Side-chain swaps in a nanobody against RuvC

The target was the crossover junction endodeoxyribonuclease RuvC from the PVC group: MPRRRGPWCNSSRRSKIWTTSRVCIATRISLTSWLPSFRSSKVGERADVVILGVDASLRCTGLAVVQLRGSSLSAVHHEVVRNSSRLSHGECLLRLYRRLREVIGEHHPSAVVLESAFYRRNVRTAITLGEARGVVLAAAAESGVGVFEYSPREIKLAMVGSGAAHKSQVSYMVQGVLSLPSPPPEDAADAFAAAICHAHRLSAP

The starting nanobody, numbered sequentially along its chain, was: QVQLQESGGGLVQAGGSLRLSCAASGSISSIYVLTWYRQAPGKQREWVATMISDGEINYASSVEGRFTLSRDNAKNTVYLQMNSLKPEDTAVYYCNLLQGGRFYWGQGTQVTVSS

Structure prediction before any mutation:
Amino acid sequence: MPRRRGPWCNSSRRSKIWTTSRVCIATRISLTSWLPSFRSSKVGERADVVILGVDASLRCTGLAVVQLRGSSLSAVHHEVVRNSSRLSHGECLLRLYRRLREVIGEHHPSAVVLESAFYRRNVRTAITLGEARGVVLAAAAESGVGVFEYSPREIKLAMVGSGAAHKSQVSYMVQGVLSLPSPPPEDAADAFAAAICHAHRLSAP
Amino acid sequence: QVQLQESGGGLVQAGGSLRLSCAASGSISSIYVLTWYRQAPGKQREWVATMISDGEINYASSVEGRFTLSRDNAKNTVYLQMNSLKPEDTAVYYCNLLQGGRFYWGQGTQVTVSS
Repeated sequence: MPRRRGPWCNSSRRSKIWTTSRVCIATRISLTSWLPSFRSSKVGERADVVILGVDASLRCTGLAVVQLRGSSLSAVHHEVVRNSSRLSHGECLLRLYRRLREVIGEHHPSAVVLESAFYRRNVRTAITLGEARGVVLAAAAESGVGVFEYSPREIKLAMVGSGAAHKSQVSYMVQGVLSLPSPPPEDAADAFAAAICHAHRLSAP
Repeated sequence: QVQLQESGGGLVQAGGSLRLSCAASGSISSIYVLTWYRQAPGKQREWVATMISDGEINYASSVEGRFTLSRDNAKNTVYLQMNSLKPEDTAVYYCNLLQGGRFYWGQGTQVTVSS
């Protein structure tokens, strides 16, 4: 069964990489183009979706899985992928990639959600963030899962408001609005916030 | 279970004012996020303002200084005061509440600002 590969590598020399899936990642898709809009569904609900939020980082990637069923939003899974400072960049990226494949394979998300925009104070931080993001994009593409990106402002303003004074509240807000038994670690809380931001857009009447 | 009902929309001239209400029937949790969104025809839904349970309020830059959120706990109602209205504010305005692992939406109220 031939497998199609990414469109950005459209090789006219039929690649022996087995057909590239041109479907590849829709790196940024307006929610309007695929968001179901029901005036009145059979049960008055939108389709159920599973969303994987990712707070990408070389050393402490947050993963959060939520399920939106109609208006109900529940936490399914969360974790932090921690990489020791003794690991090389390549080892960190490989561990992140493998863990992402496992989580995607276990929970079957229909969307992977990332924070967009690489505005960083220094180049080294921007590069390492880009490396981690690249791994997330690749893992999603391998599994045929669409990626959605939201700015840090969109994520924070949809959930907890703006301002540096409130950054530590994300864990408490996530805990409270999802009824978690305890506040998640901050990196997982940021991943939840990204997923909740996407869920808000899907939950519209 | 909570039900939300928006009211207060209508037709207004540019520069005018309207006050939208989001009345909640049922219990509002001690931890919640209440958000106003708006959607113009053919456009994506746009975030307008958010009030969280600790009393913090945030506005989109497009409405800051013109719109004001407030809450009347006795009536279990959140208000969106909209001043200095512009034709660009024309949209259906929706109230959303996230609490207890659930989104609640009102039906929306139409605001039309004529030039």

All structures and binding changes were computed predictions, not laboratory measurements.

The first mutant changed the nanobody's glutamate 56 to tyrosine and leucine 98 to serine, and its predicted affinity fell sharply. Glu56, in CDR2, had only grazed the target's Ser162, while Leu98, in CDR3, had rested against the target's Val177. The mutant could not be placed reliably on RuvC. A small polar serine would cover a valine poorly, but either swap could have been responsible.

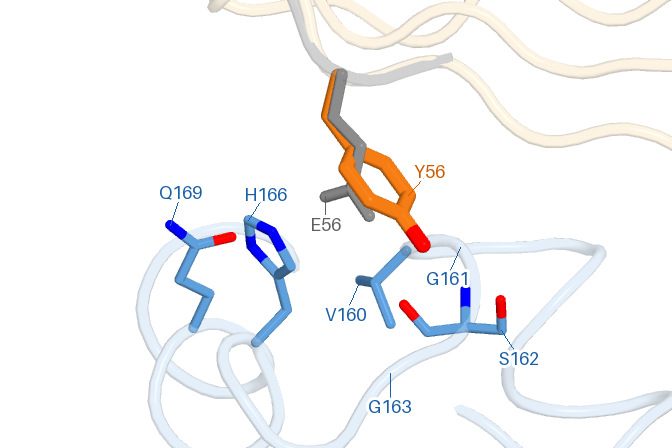
Glutamate 56 to tyrosine, overlaid on the earlier pose, with the old side chain gray, the new one orange and target residues, including Ser162 and His166, blue. Only one of the repeated predictions is pictured each time, with dashes for its possible hydrogen bonds; a bond that most other predictions lack is treated as absent in the text.

Against the starting sequence, still the working design, glutamate 56 to tryptophan with phenylalanine 103 to threonine was predicted to bind far worse. The ring of Phe103, in CDR3, had nestled among the target's Leu68, Leu73, Ala199, His200 and Ser203. No convincing complex emerged. Threonine was probably too small for that largely nonpolar pocket, although the bulky tryptophan may also have interfered.

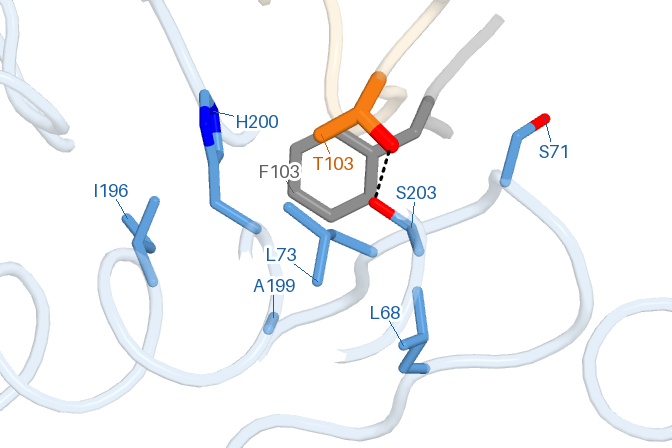
Phenylalanine 103 to threonine, with target Leu68, Leu73, Ala199 and His200.

Swapping valine 33 to tyrosine and leucine 98 to methionine greatly weakened predicted binding. In CDR1, Tyr33 leaned on the target's Val160 and Met173, where valine had made only glancing contacts, and Met98 traded the target's Val177 for Met159. Meanwhile the nanobody's Ile31 came off target Met173, and its Thr50 lost a hydrogen bond to the target backbone. The longer side chains may have found their contacts at their neighbours' expense.

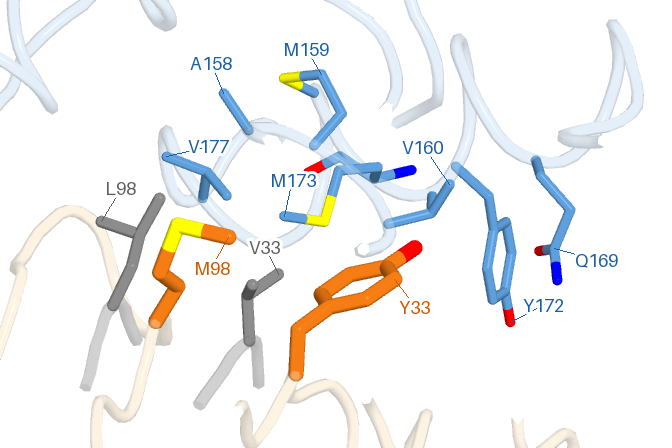
Valine 33 to tyrosine and leucine 98 to methionine, with target Met159, Val160, Met173 and Val177.

With valine 33 to leucine and isoleucine 52 to leucine, the nanobody was expected to bind more readily. Both positions had merely brushed the target. Now Leu33 settled against the target's Leu157 and Met173, and Leu52, in CDR2, met the same methionine. Leucine reaches further than valine and branches further out than isoleucine, which plausibly let the pair fit this greasy patch more closely. Both swaps entered the working design.

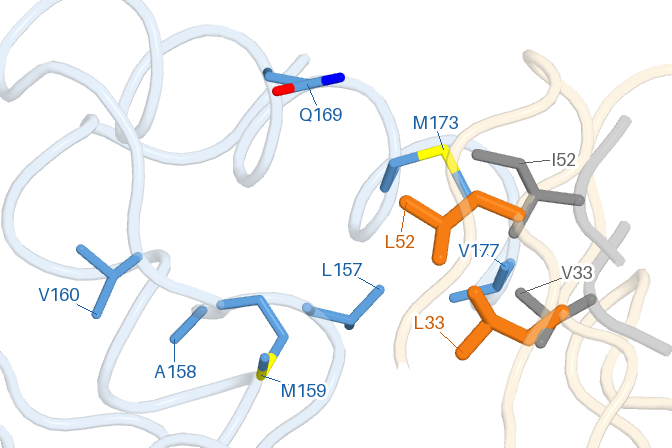
Valine 33 to leucine and isoleucine 52 to leucine, with target Leu157, Met159 and Met173.

For the mutant carrying aspartate 54 to proline and tyrosine 59 to tryptophan, computed affinity dropped steeply. In CDR2, Asp54 had hydrogen-bonded to the target's Gln169, and the backbone of Tyr59 to the target's Arg153. Neither replacement held a consistent contact, and the nanobody's Leu33 slipped off target Met173. Proline restricts the backbone and tryptophan adds bulk, so either might have distorted the loop.

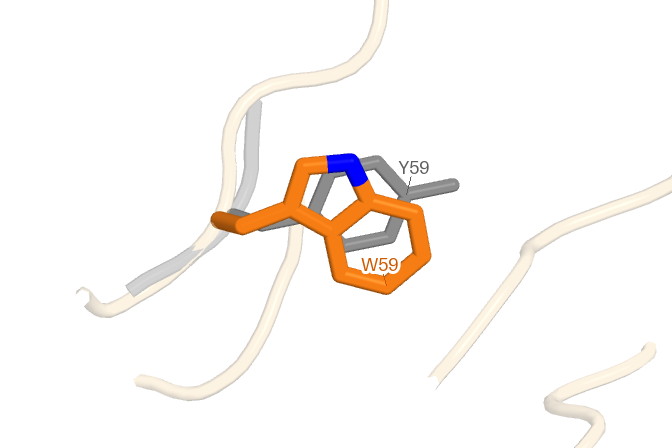
Tyrosine 59 to tryptophan, with the earlier nanobody overlaid on the new pose and no target residue near enough to draw.

Relative to the working design, isoleucine 31 to valine with glycine 101 to proline bound far worse in the prediction. Ile31, in CDR1, had lain across the target's Met173 and Gly176, and Gly101, in CDR3, had paired backbone to backbone with the target's Leu73 and Val177. The mutant had no dependable binding mode. Proline lacks an amide hydrogen and could have disrupted that pairing, though the shorter valine was not tested alone.

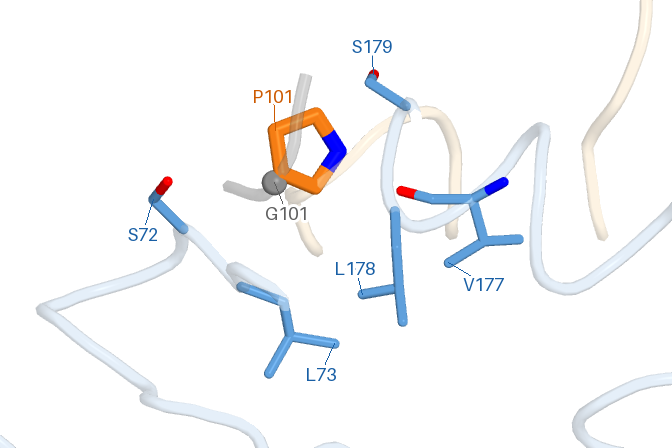
Glycine 101 to proline, with target Leu73, Val177 and Leu178.

Changing aspartate 54 to lysine and isoleucine 57 to threonine improved predicted binding. The hydrogen bond to the target's Gln169 disappeared, and neither new CDR2 residue made a lasting contact, although the nanobody's Leu52 picked up target Ala158. These contacts did not really explain the gain, but they suggested that the Gln169 bond was dispensable. Both swaps were carried forward.

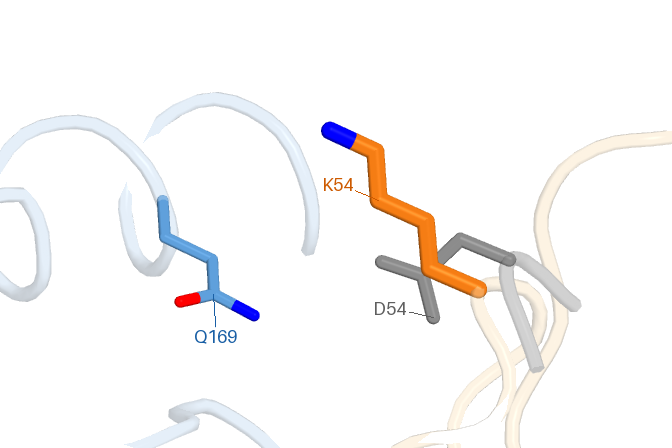
Aspartate 54 to lysine, with target Gln169.

Given isoleucine 31 to asparagine and asparagine 96 to arginine, the nanobody was predicted to bind much less readily. The first swap put a polar amide where a hydrocarbon had covered the target's Met173 and Gly176. The second replaced a compact CDR3 hydrogen-bonding partner of the target's His200 with a long, charged chain. Either seemed a poor match, but the modelled complex was too uncertain to tell.

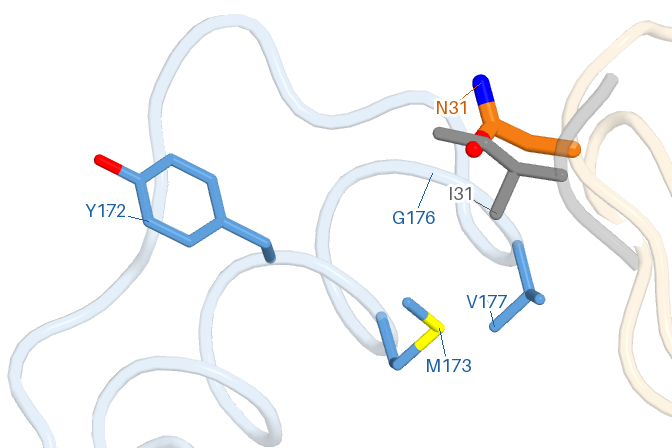
Isoleucine 31 to asparagine, with target Tyr172, Met173, Gly176 and Val177.

The modelled affinity of the glutamate 56 to lysine, leucine 98 to phenylalanine mutant decreased. Lys56, like the glutamate, only skimmed the target's Val160 and Gln169. Phe98 kept the contact with target Val177 and extended it to Leu73 and Ile196, yet the nanobody's framework Arg45 lost its hydrogen bonds to the target backbone at His200, Arg201 and Ser203. The larger ring may have nudged the framework out of position.

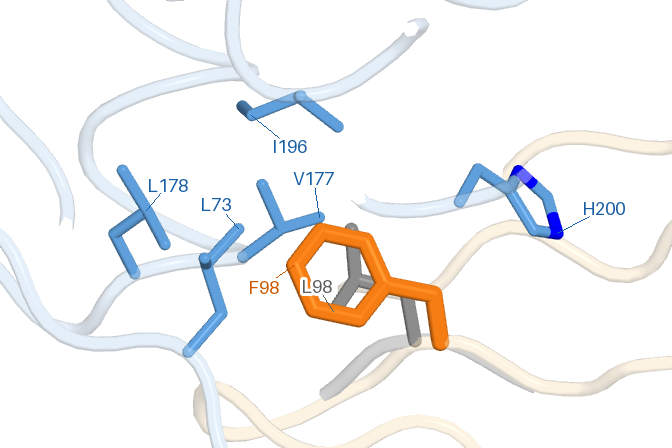
Leucine 98 to phenylalanine, with target Leu73, Val177, Ile196 and His200.

Compared with the working design, glutamate 56 to lysine with asparagine 58 to glycine was predicted to bind better. Lys56 now hydrogen-bonded to the target backbone at Val160 and Ser162, where carbonyl oxygens would suit its amino group. Gly58 made as little contact as the asparagine had, but neighbouring Thr57 paired with the backbone of target Ser162, and the nanobody's Trp47 and Thr50 closed onto target Ala158. The same lysine had made no such bonds in the previous mutant, so glycine may have let CDR2 settle closer. The working design took both swaps.

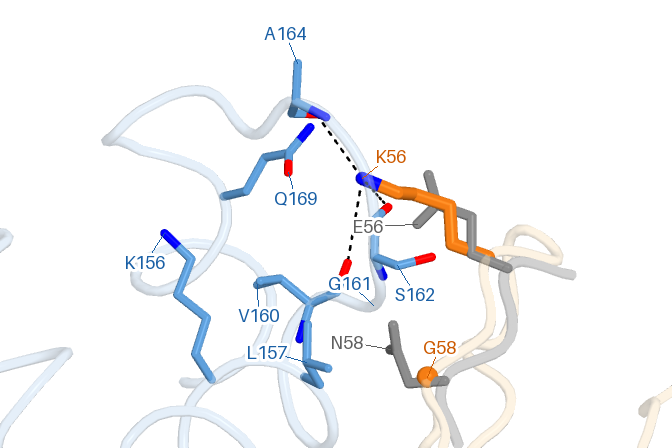
Glutamate 56 to lysine and asparagine 58 to glycine, with target Leu157, Val160, Gly161 and Ser162.

Swapping glycine 58 to alanine and tyrosine 59 to tryptophan severely weakened computed binding. Gly58 had sat lightly beside the target's Leu157, Gly161 and Ser162, and the Tyr59 backbone had bonded to target Arg153. No trustworthy arrangement was found for the mutant. Even a methyl group might have crowded this spot, but Trp59 had now appeared in two poor mutants and was equally suspect.

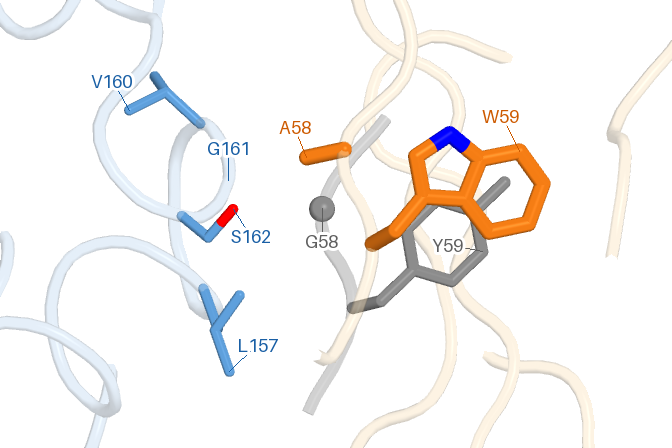
Glycine 58 to alanine and tyrosine 59 to tryptophan, with target Leu157, Gly161 and Ser162.

Carrying leucine 98 to valine and glycine 101 to tryptophan, the nanobody was expected to engage RuvC far less readily. Both original residues had met the target's Val177, one by its side chain and the other by its backbone. The new placement was unresolved, so I could only infer that valine fell short, that tryptophan crowded the loop, or both.

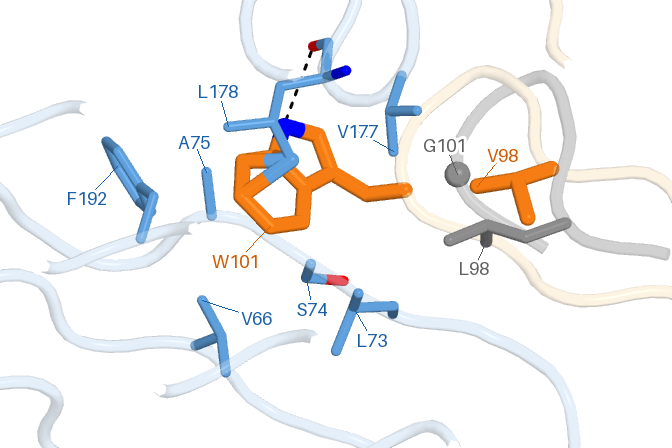
Glycine 101 to tryptophan and leucine 98 to valine, with target Leu73, Val177 and Leu178.

Predicted affinity for the threonine 50 to phenylalanine, glycine 101 to tyrosine mutant was much lower. Thr50, in CDR2, had fitted against the target's small Ala158, and Gly101 had lain along the target backbone. Aromatic rings may have been too large at such close approaches, though there was no reliable complex to check.

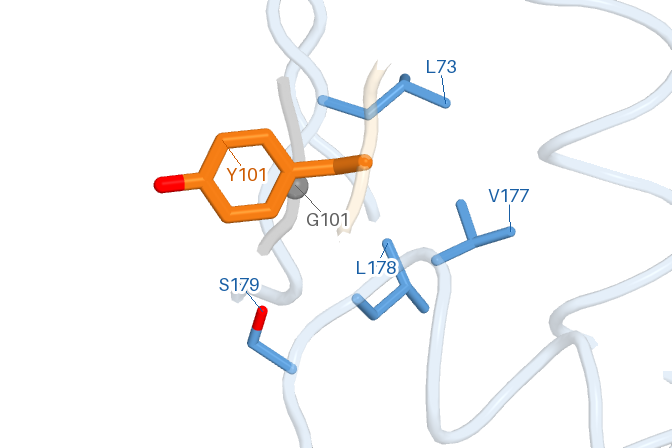
Glycine 101 to tyrosine, with target Leu73, Val177, Leu178 and Ser179.

Set against the working design, isoleucine 31 to alanine with glycine 101 to tyrosine was computed to bind far worse. Here Tyr101 kept the backbone bonds to the target's Leu73 and Val177 and added contacts with its Leu178 and Ser179, so glycine was not strictly required for the pairing. Ala31, however, still touched target Gly176 but no longer reached Met173, and the nanobody's Leu33 lost target Val177. The ring's new contacts apparently could not offset looser hydrophobic packing, which either swap might have caused.

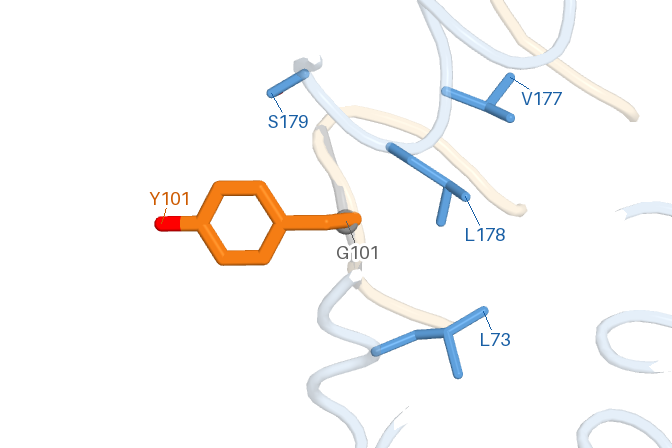
Glycine 101 to tyrosine in the Ala31 mutant, with target Leu73, Val177, Leu178 and Ser179.

Changing tyrosine 32 to methionine and phenylalanine 103 to serine greatly reduced predicted binding. Tyr32, in CDR1, had made only marginal contact with the target's Met173 and Val177, whereas Phe103 had filled the pocket by the target's Leu68 and Leu73. As with threonine at 103, no clear binding mode remained, pointing to the missing ring without proving it the cause.

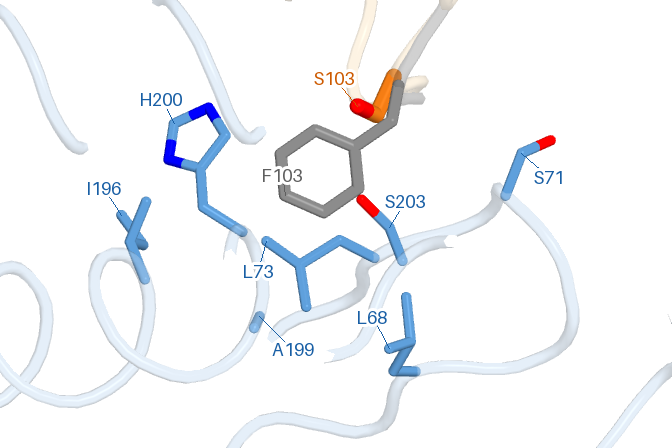
Phenylalanine 103 to serine, overlaid on the earlier pose, with target Leu68, Leu73, Ala199 and His200.

After threonine 50 to glutamate and arginine 102 to leucine, the nanobody was modelled as binding much less readily. Glu50 lay against the target's Lys156 instead of Ala158. In CDR3, Leu102 touched the target's Ser72 but could not replace the arginine's hydrogen bond to target Ser71. The nanobody's Leu33 also let go of the target's Met159, Met173 and Val177, so a charge beside the hydrophobic patch, or the lost bond, may have unsettled the wider interface.

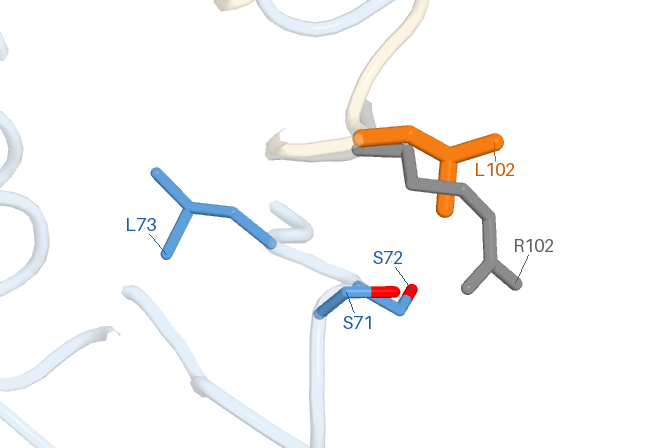
Arginine 102 to leucine, with target Ser71, Ser72 and Leu73.

The mutant with leucine 98 to tryptophan and glycine 101 to isoleucine showed a large fall in predicted affinity. Both swaps added bulk where CDR3 had fitted against the target's Leu73 and Val177, and the complex could not be modelled with confidence. Crowding was plausible, as was strain from a β-branched residue in place of glycine.

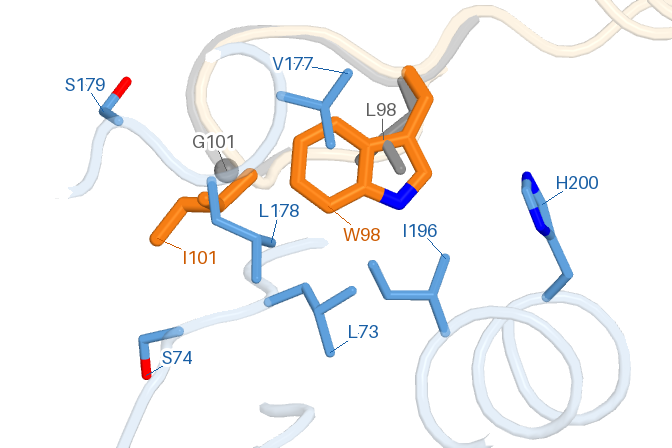
Glycine 101 to isoleucine and leucine 98 to tryptophan, overlaid on the earlier pose, with target Leu73, Val177 and Ile196.

The best design overall was therefore the tenth mutant, which had accumulated Leu33, Leu52, Lys54, Lys56, Thr57 and Gly58. It was predicted to bind far better than the start, with a confidently modelled interface.

Its sequence was: QVQLQESGGGLVQAGGSLRLSCAASGSISSIYLLTWYRQAPGKQREWVATMLSKGKTGYASSVEGRFTLSRDNAKNTVYLQMNSLKPEDTAVYYCNLLQGGRFYWGQGTQVTVSS

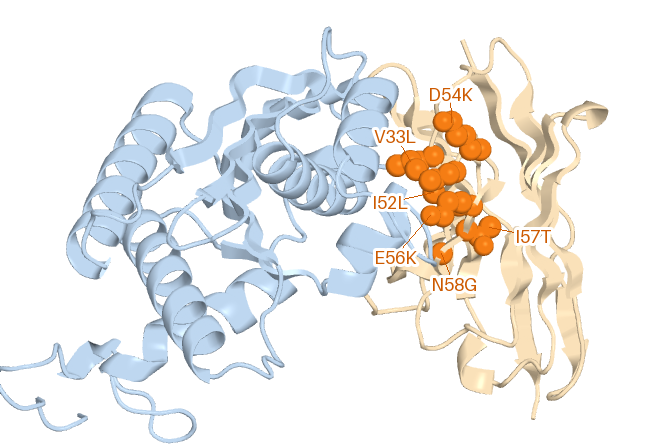
The whole final complex, with the target pale blue, the nanobody pale orange and side chains that differ from the start as orange spheres.

Taken together, the predictions favored medium-sized aliphatic side chains over the target's Met159, Met173 and Val177, supplied by the nanobody's Ile31, Leu33, Leu52 and Leu98. In CDR3 they favored an aromatic Phe103 in the pocket by target Leu68 and Leu73, Gly101 against the target backbone, and hydrogen bonds from Asn96 and Arg102 to target His200 and Ser71. In CDR2 they preferred a compact Thr50 and Gly58, with Lys56 and Thr57 bonding to the target loop around Ser162. The unchanged framework also carried part of the interface, with Trp47 on target Leu157 and Ala158, and Tyr37, Arg45 and Trp105 along the target from His200 to Pro205.

Because the swaps came in pairs, each single-residue preference remained an inference. Still, predicted binding suffered in every mutant that shrank nanobody position 31 or 103, replaced Leu98 or Gly101, put a ring or charge at 50, or placed tryptophan at 59. Large side chains that gained contacts locally while established ones were lost elsewhere were consistently disfavored.